Client: The target is a barstar (barnase inhibitor) domain-containing protein from Streptomyces: MQISSGVTWMSVGEVEQVRAQAAQEGVPILTLLTGGIDDRDRIFEGFREGLPMDPPNYSSRSWEALSDSLFGGLLKIEASRVVIVWEDALKHESLDIGNPSEGLSILEEVADQLENRHITGEFAPKVVSVIVISDECGNDQGNDEK

The starting design is a 75-residue minibinder: DDDKEAEKMVKELKELFKDYPNGEELVKEGLERIEELHENRRVVDPDLTFEQFIEKNRSVLKVIAIRWAVKVAKQ

Predicted complex (target, then binder):
Amino acid sequence: MQISSGVTWMSVGEVEQVRAQAAQEGVPILTLLTGGIDDRDRIFEGFREGLPMDPPNYSSRSWEALSDSLFGGLLKIEASRVVIVWEDALKHESLDIGNPSEGLSILEEVADQLENRHITGEFAPKVVSVIVISDECGNDQGNDEK
Amino acid sequence: DDDKEAEKMVKELKELFKDYPNGEELVKEGLERIEELHENRRVVDPDLTFEQFIEKNRSVLKVIAIRWAVKVAKQ
């Protein structure tokens, strides 16, 4: 698997190649769905439904608590590498120009921290690759500039 | 139960950060994260004590506390 840790933007076609390679290598893929809406409740719901949470997360009051629970949940996955695909981040007017969402910031921070053996301590460090699909979802005409 | 698991967690964190100039602050920051996670869990389990929460989740909570202590130490 040639995808580095952290956040990478890909087209739908490129993601299909990653899915095939991950399946061949036995790398777990987690799917993040937020409906293209970048607000607090939708991000929290998407993370809770698609990503592991340990301790479980039950409220949308604290981004820090969400980040903590995601870190703990990913830490306990038995694989040394995990792929997260955020399939519908751009379905609507989400992820405005130049301003990453809080959800994206959490994913970047957690992926960085999980590679750091000094943080993971008694747990093995982990490579987490987050793929955000860059194609415009729900509109066949808007996935390129031509 | 008494506060045995919480006291054990505090002792472990203090040992990990004993050589840091702001070690007590780092331990406090990590414990505050654990306290906030406990409050989040009480939304669905209002009778869960802090001791029970730590007992059920000890290893992951320790690493979460370390995670935040390291983040604070770098700032």
């Amino acid at each position: 698997m040639q995808i580095s840790s952290g956040v990478t933007w890909m087209s739908v076609g490129e993601v299909e190649q990653v899915r095939a390679q991950a399946a061949q290598e036995g790398v777990p893929i987690l799917t993040l769905l937020t409906g293209g809406i970048d607000d607090r409740d939708r991000i929290f719901e998407g993370f809770r439904e698609g990503l592991p949470m340990d301790p479980p997360n039950y409220s949308s009051r604290s981004w820090e608590a969400l980040s903590d629970s995601l870190f703990g949940g990913l830490l306990k996955i038995e694989a040394s590498r995990v792929v997260i695909v955020w399939e519908d981040a751009l379905k609507h007017e989400s992820l405005d120009i130049g301003n990453p969402s809080e959800g994206l910031s959490i994913l970047e921070e957690v992926a960085d921290q999980l590679e750091n053996r000094h943080i993971t301590g008694e747990f093995a460090p982990k490579v987490v690759s987050v793929i955000v699909i860059s194609d415009e979802c729900g509109n066949d005409q808007g996935n390129d500039e031509k | 139960d008494d506060d045995k698991e919480a006291e054990k967690m505090v002792k472990e964190l203090k040992e990990l950060f004993k050589d840091y100039p702001n070690g007590e602050e780092l331990v406090k920051e990590g414990l505050e994260r654990i306290e906030e996670l406990h409050e989040n869990r009480r939304v669905v389990d209002p009778d869960l004590t802090f001791e029970q929460f730590i007992e059920k989740n000890r290893s992951v909570l320790k690493v979460i506390a370390i995670r935040w202590a390291v983040k604070v130490a770098k700032q």

Where do they meet?

Consultant: The binder's second and third helices lie against the target's helical residues E64, D68, F71, G72, L75, E109, Q113 and I119, and loop residues including P55, Y58 and F123. All structures and binding effects here are predictions and may be mistaken. Edited residues always belong to the binder, and each mutant is built on and compared with the best design so far, the incumbent.

Client: What do R33→H and I66→V do?

Consultant: R33 contacts target E64 and forms a salt bridge with D68, while I66 grazes H118 and I119. The mutant is expected to be a stronger binder and becomes the incumbent. H33 hydrogen-bonds to D68, and V66 settles against I119. Shorter side chains may fit more neatly, though either edit could be responsible.

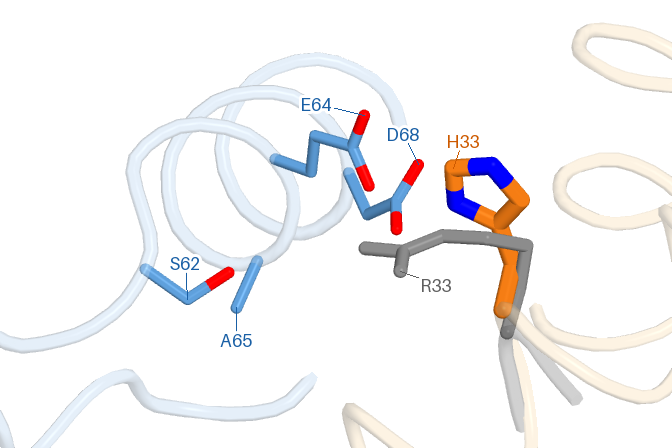
R33→H near target E64 and D68, with the old side chain gray, the new one orange and target residues blue. Dashes in these pictures mark polar contacts in a single prediction; the discussion ignores those that don't recur across predictions.

Client: And S59→A with V60→A?

Consultant: Binder S59 rests on target F123, and V60 on G72. This mutant is far less likely to bind, by the model, and has no reliable placement. Glycine leaves room for a partner's side chain, which alanine may be too small to fill; losing the serine hydroxyl could also matter.

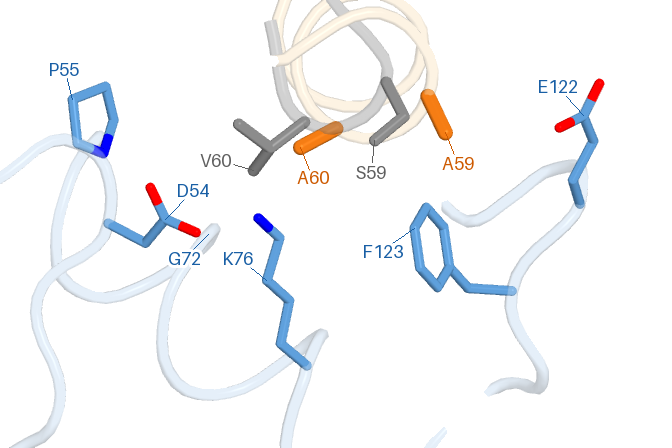
V60→A and S59→A near target G72 and F123.

Client: What about V44→L and W68→H?

Consultant: V44 touches target Y58; W68 lies against target D68 and hydrogen-bonds to it. Predicted affinity is lower. L44 still reaches Y58, but H68 only brushes E64, so losing the hold on D68 is a plausible cause.

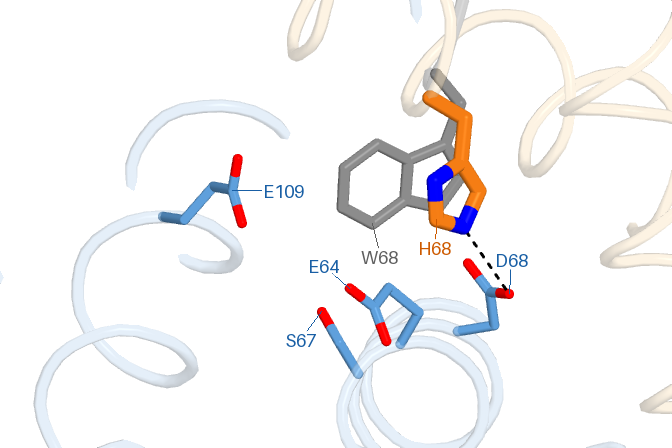
W68→H near target E64 and D68.

Client: Suppose we make V44→E and V60→W.

Consultant: These valines cover target Y58 and G72, respectively. The result is far inferior by the score. E44 shifts to P56, W60 spreads over D54, P55 and G72, and binder N40 loses its hydrogen bonds to the target loop. The large indole may push the helix out of position.

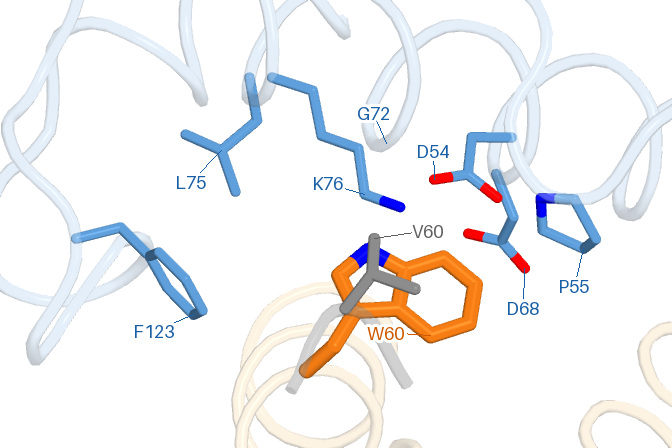
V60→W near target D54, P55 and G72.

Client: How about E51→D, N57→H and R67→K?

Consultant: E51 has no lasting contact, and binder N57 touches target P55. R67 lies on F71, hydrogen-bonds to S67 and Q113, and pairs with D68 and E109. The mutant is more likely to bind, by the model, so all three edits carry forward. D51 stays clear, while H57 adds a hydrogen bond to target D54. K67 keeps the D68 salt bridge and lies along F71, Q113 and I119. Lysine's greasy stem and charged tip seem suited to this mixed surface, but its contribution isn't isolated.

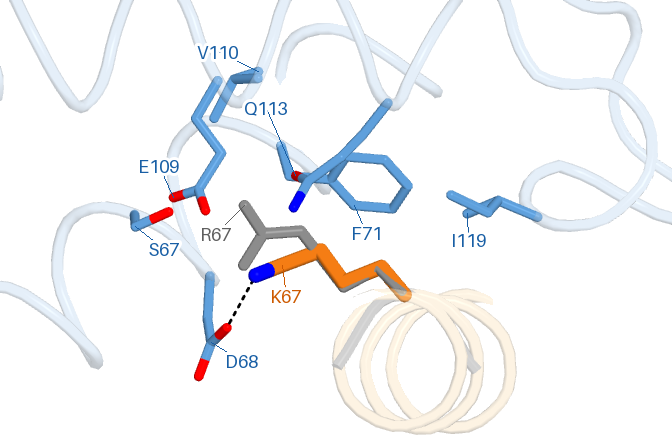
R67→K near target D68, F71, Q113 and I119.

Client: What happens with L37→Q, R41→L and V60→E?

Consultant: L37 covers target P55, A65 and D68; R41 touches P56; V60 now meets D54, G72 and K76. Predicted affinity is much lower. Q37 hydrogen-bonds to A65, D68 and S69, and L41 touches P56 and Y58. E60 pairs with K76 but sits close to the negative D54. Repulsion and the cost of burying polar groups may outweigh the new bonds.

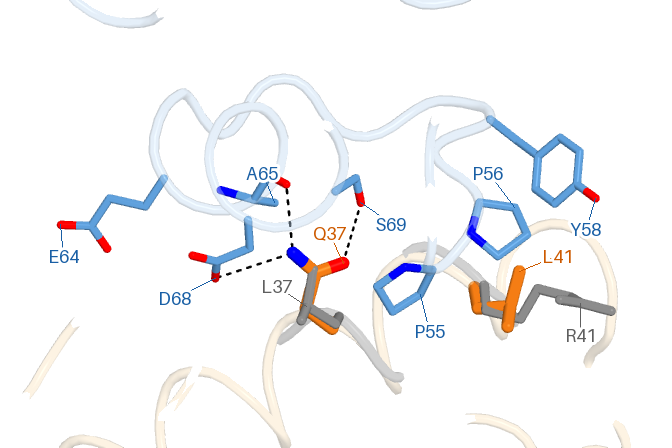
L37→Q and R41→L near target P55, Y58, A65 and D68.

Client: Take E36→D, H57→Y and W68→R.

Consultant: E36 hydrogen-bonds to target S62, close to the like-charged E64. H57 bonds to D54, and W68 to D68. This one is expected to be a weaker binder. D36 falls out of contact, Y57 lies on P55 and P56, and R68 hardly reaches E64. Each edit gives up a hydrogen bond, which may explain it.

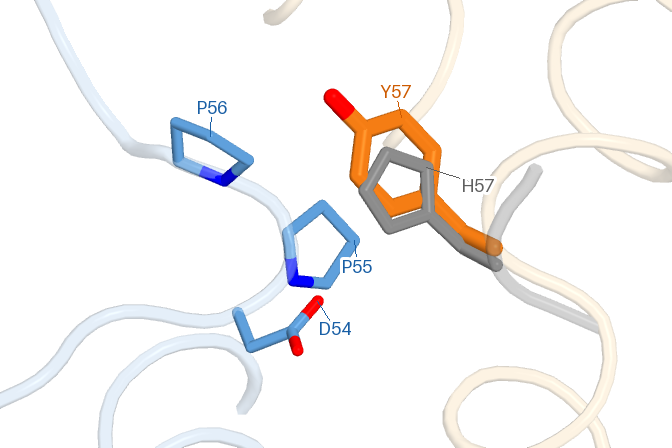
H57→Y near target D54, P55 and P56.

Client: And S59→N, I64→A and K67→Y?

Consultant: Binder S59 touches target F123, while I64 and K67 both sit against D68 and F71. The mutant is far inferior by the score, with no dependable bound arrangement. Alanine offers less packing and tyrosine cannot form the salt bridge, so the center of the interface probably suffers.

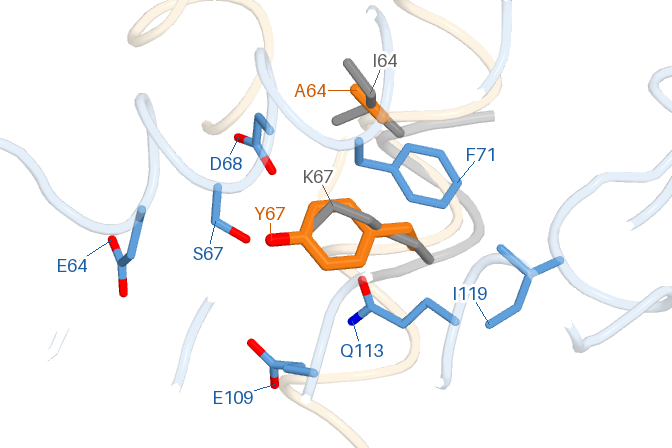
K67→Y and I64→A, overlaid on the incumbent's pose, near target D68 and F71.

Client: What of L61→R, K62→R and K67→F?

Consultant: L61 rests on target P55, K62 skims E122, and K67 pairs with D68. The model finds this mutant much less likely to bind and cannot place it confidently. Removing the charge beside D68 is one suspect; adding a charge against P55 is another.

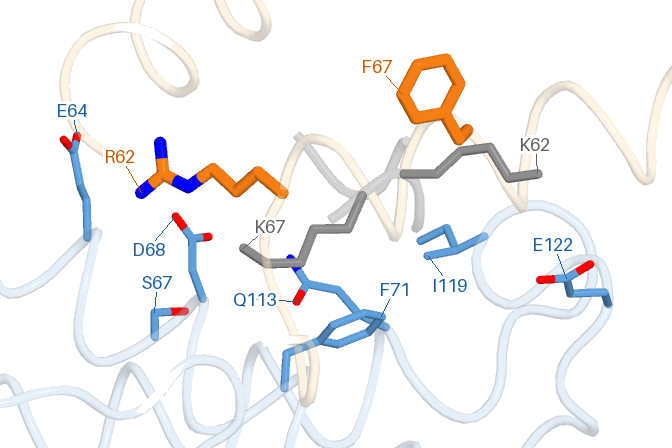
K67→F and K62→R, overlaid on the incumbent's pose, near target D68, F71 and E122.

Client: How does K67→R fare with W68→F?

Consultant: Both old residues engage target D68, through a salt bridge and a hydrogen bond respectively. Predicted affinity is far lower. R67 recovers its earlier polar contacts, but F68 merely grazes E64, and binder I64 loses target F71. Phenylalanine lacks tryptophan's hydrogen-bond donor, which may matter, although the return to arginine could share the blame.

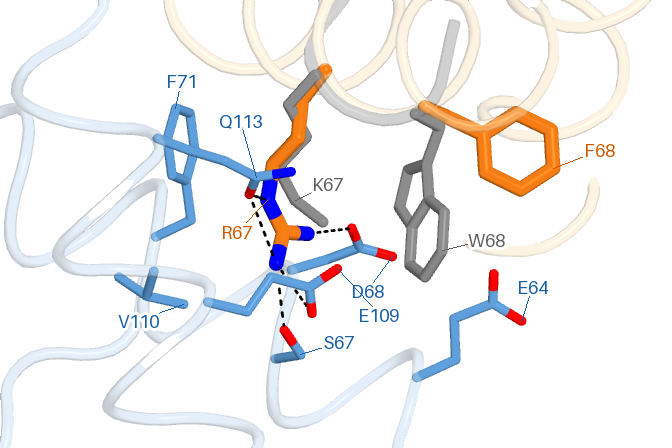
K67→R and W68→F near target E64, D68, F71 and E109.

Client: And S59→K with K62→W?

Consultant: Binder S59 sits on target F123, and K62 is just within reach of E122. The mutant is expected to be a much weaker binder. K59 still touches F123, W62 finds no stable partner, and binder L37 loses target P55. These modest changes don't readily explain so large a drop.

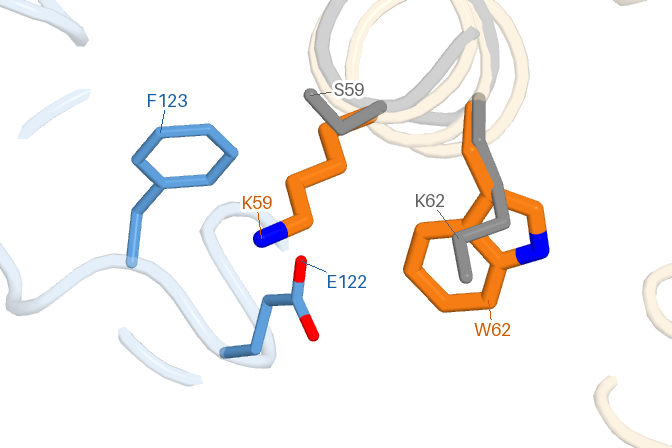
S59→K and K62→W near target E122 and F123.

Client: What follows from H33→F, S59→H and V70→I?

Consultant: The old residues touch target E64, F123 and I119, respectively. By the score, the mutant is far inferior. H59 adds a hydrogen bond to E122, and I70 also reaches H118. F33 moves onto P55, A65 and D68, while binder L37 loses A65 and D68. The phenyl ring may be displacing a useful leucine.

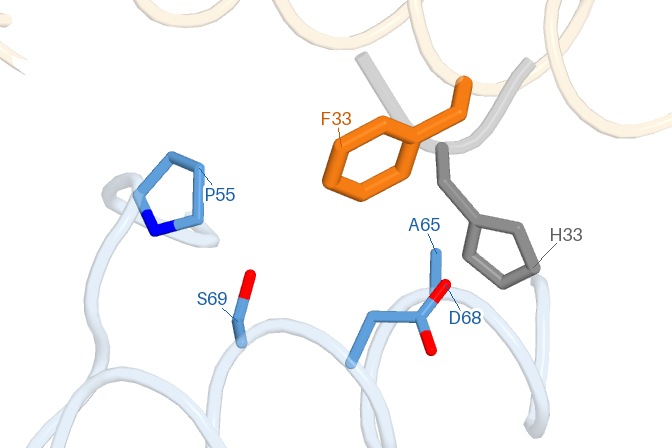
H33→F near target P55, A65 and D68, with the old binder overlaid on the new pose.

Client: Consider H57→Y, K62→Q and K67→L.

Consultant: H57 bonds to target D54, K62 brushes E122, and K67 reaches D68 across F71. This mutant is far less likely to bind, by the model, and its placement is uncertain. Y57 appeared earlier in a mutant that stayed docked, so suspicion falls on the lost positive charges, especially beside D68.

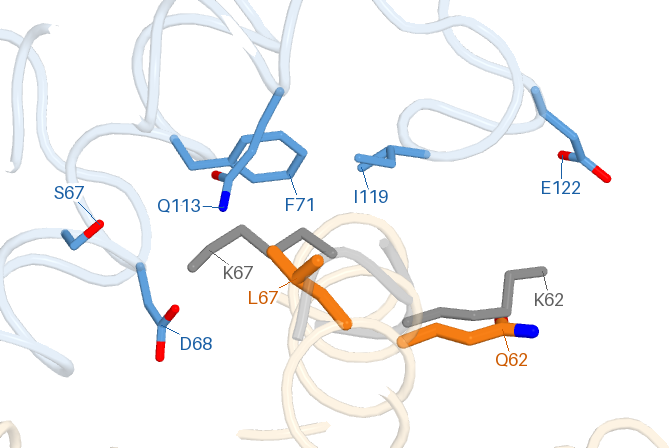
K67→L and K62→Q near target D68, F71 and E122.

Client: What about V63→A, I64→T and W68→N?

Consultant: V63 nestles among target F71, L75, I119, T120 and F123. I64 touches D68 and F71, and W68 bonds to D68. Predicted affinity is about the same, and the incumbent stays. A63 keeps only F71 and T64 only D68, but N68 preserves the hydrogen bond. Binder H33 and S59 gain bonds to target D68 and E122, perhaps offsetting the lost packing.

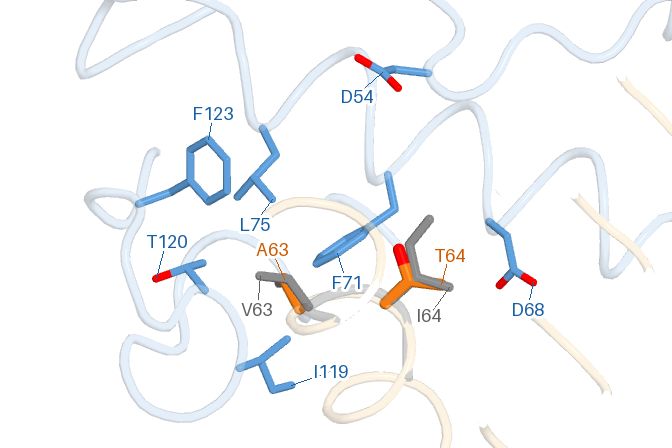
V63→A and I64→T near target D68, F71, L75 and F123.

Client: And V43→Y, V44→L and K67→F?

Consultant: V43 has no regular partner, V44 touches target Y58, and K67 pairs with D68. A much weaker binder is expected, with no trustworthy pose. Every mutant with an uncharged residue at 67 behaves this way, suggesting the charge matters, though each carries other edits.

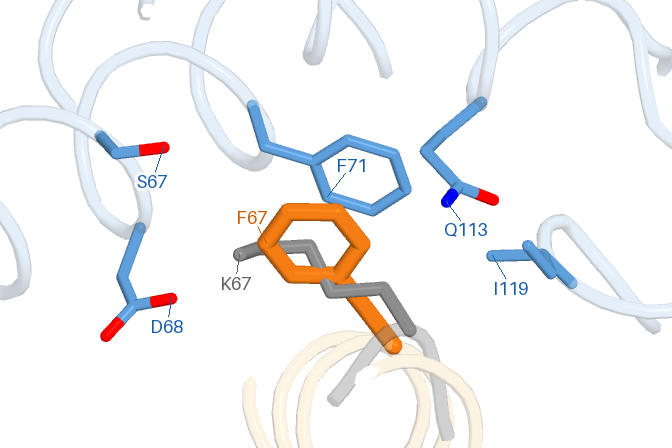
K67→F near target D68, F71 and Q113.

Client: What do H33→N, E36→N and V44→I give?

Consultant: H33 leans on target E64, E36 bonds to S62, and V44 meets Y58. The mutant is far inferior by the score and has no convincing docked position. The second helix may lose its footing, but there are no reliable new contacts to show why.

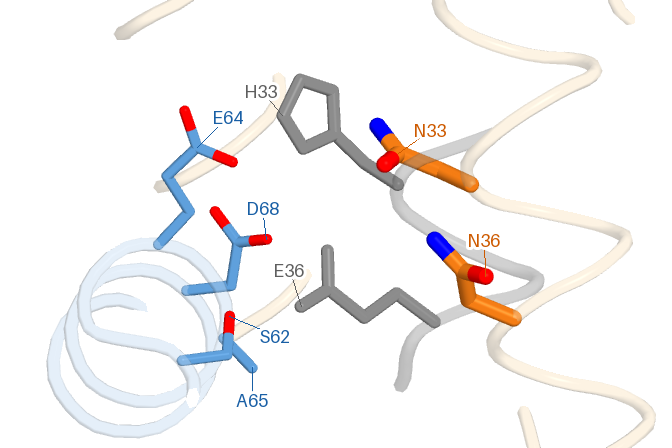
E36→N and H33→N, overlaid on the incumbent's pose, near target S62 and E64.

Client: How about N40→D, V43→E and V44→A?

Consultant: N40 lightly touches target N57, Y58 and S59. V43 makes no steady contact, and V44 rests on Y58. Predicted affinity is higher, and this becomes the incumbent. D40 hydrogen-bonds to target S60, E43 stays free, and A44 keeps Y58. Binder R41 regains Y58 and H33 bonds to D68 again, although H57 loses its bond to D54. A hydroxyl-accepting carboxylate and a smaller residue at 44 may together seat the helix better.

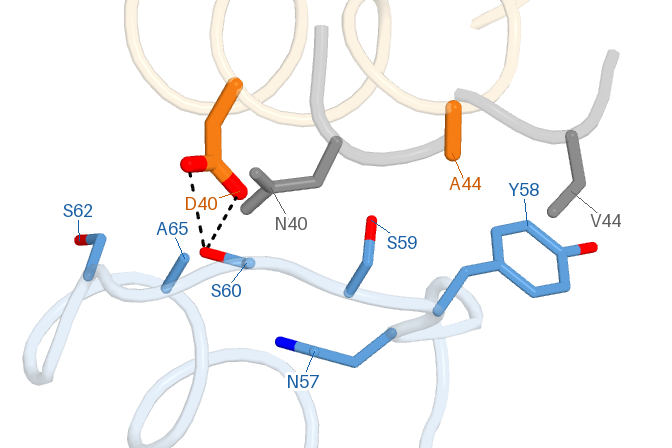
N40→D and V44→A near target Y58, S59 and S60.

Client: And V10→I, D47→G and L48→I?

Consultant: None has a steady target contact; V10 is in the first helix and the others are in a loop. The mutant is much less likely to bind, by the model. The new residues also stay clear, while binder D40 trades target S60 for Y58. Direct contacts don't explain the drop, but altered internal packing or loop flexibility might.

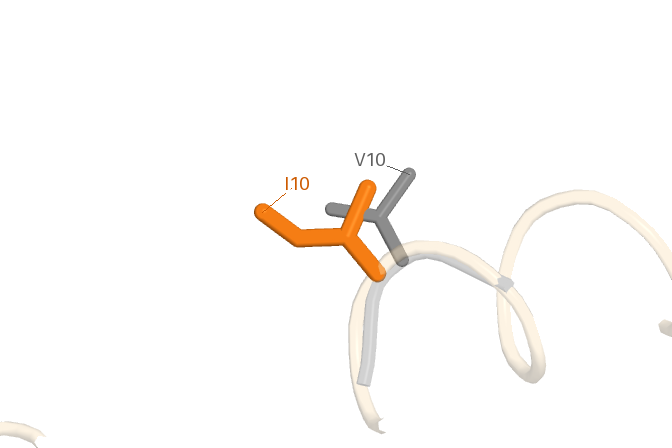
V10→I, with no target residue close enough to be drawn.

Client: Which design is best overall?

Consultant: The one combining R33→H, N40→D, V43→E, V44→A, E51→D, N57→H, I66→V and R67→K. It is expected to be a far stronger binder than the start, and its interface is confidently predicted: DDDKEAEKMVKELKELFKDYPNGEELVKEGLEHIEELHEDRREADPDLTFDQFIEKHRSVLKVIAVKWAVKVAKQ

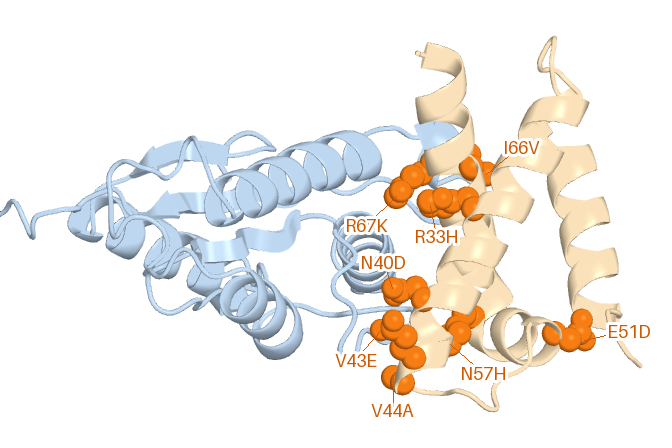
The final complex, with the target pale blue, the binder pale orange and side chains that differ from the start as orange spheres.

Client: What does this target want from a binder?

Consultant: The predictions favor surrounding target D68 with a positive charge and hydrogen-bond donors: lysine at binder position 67, histidine at 33, and tryptophan or possibly asparagine at 68. Binder K62 and K71 add salt bridges to the flanking glutamates.

They also favor compact nonpolar packing, with binder V60 over target G72, L37 over A65, and V63, I64, V66 and V70 across the patch around F71 and I119, though 63 and 64 show some tolerance. Along the target's loops, the favored design has binder S59 against F123, F53 and H57 against P55, D40 bonding to S60, and R41 and A44 against Y58.

What they disfavor is an uncharged residue at 67, replacing S59 or V60, and careless changes to the binder's core or loop. Since the edits all come in groups, these preferences for individual positions remain inferences.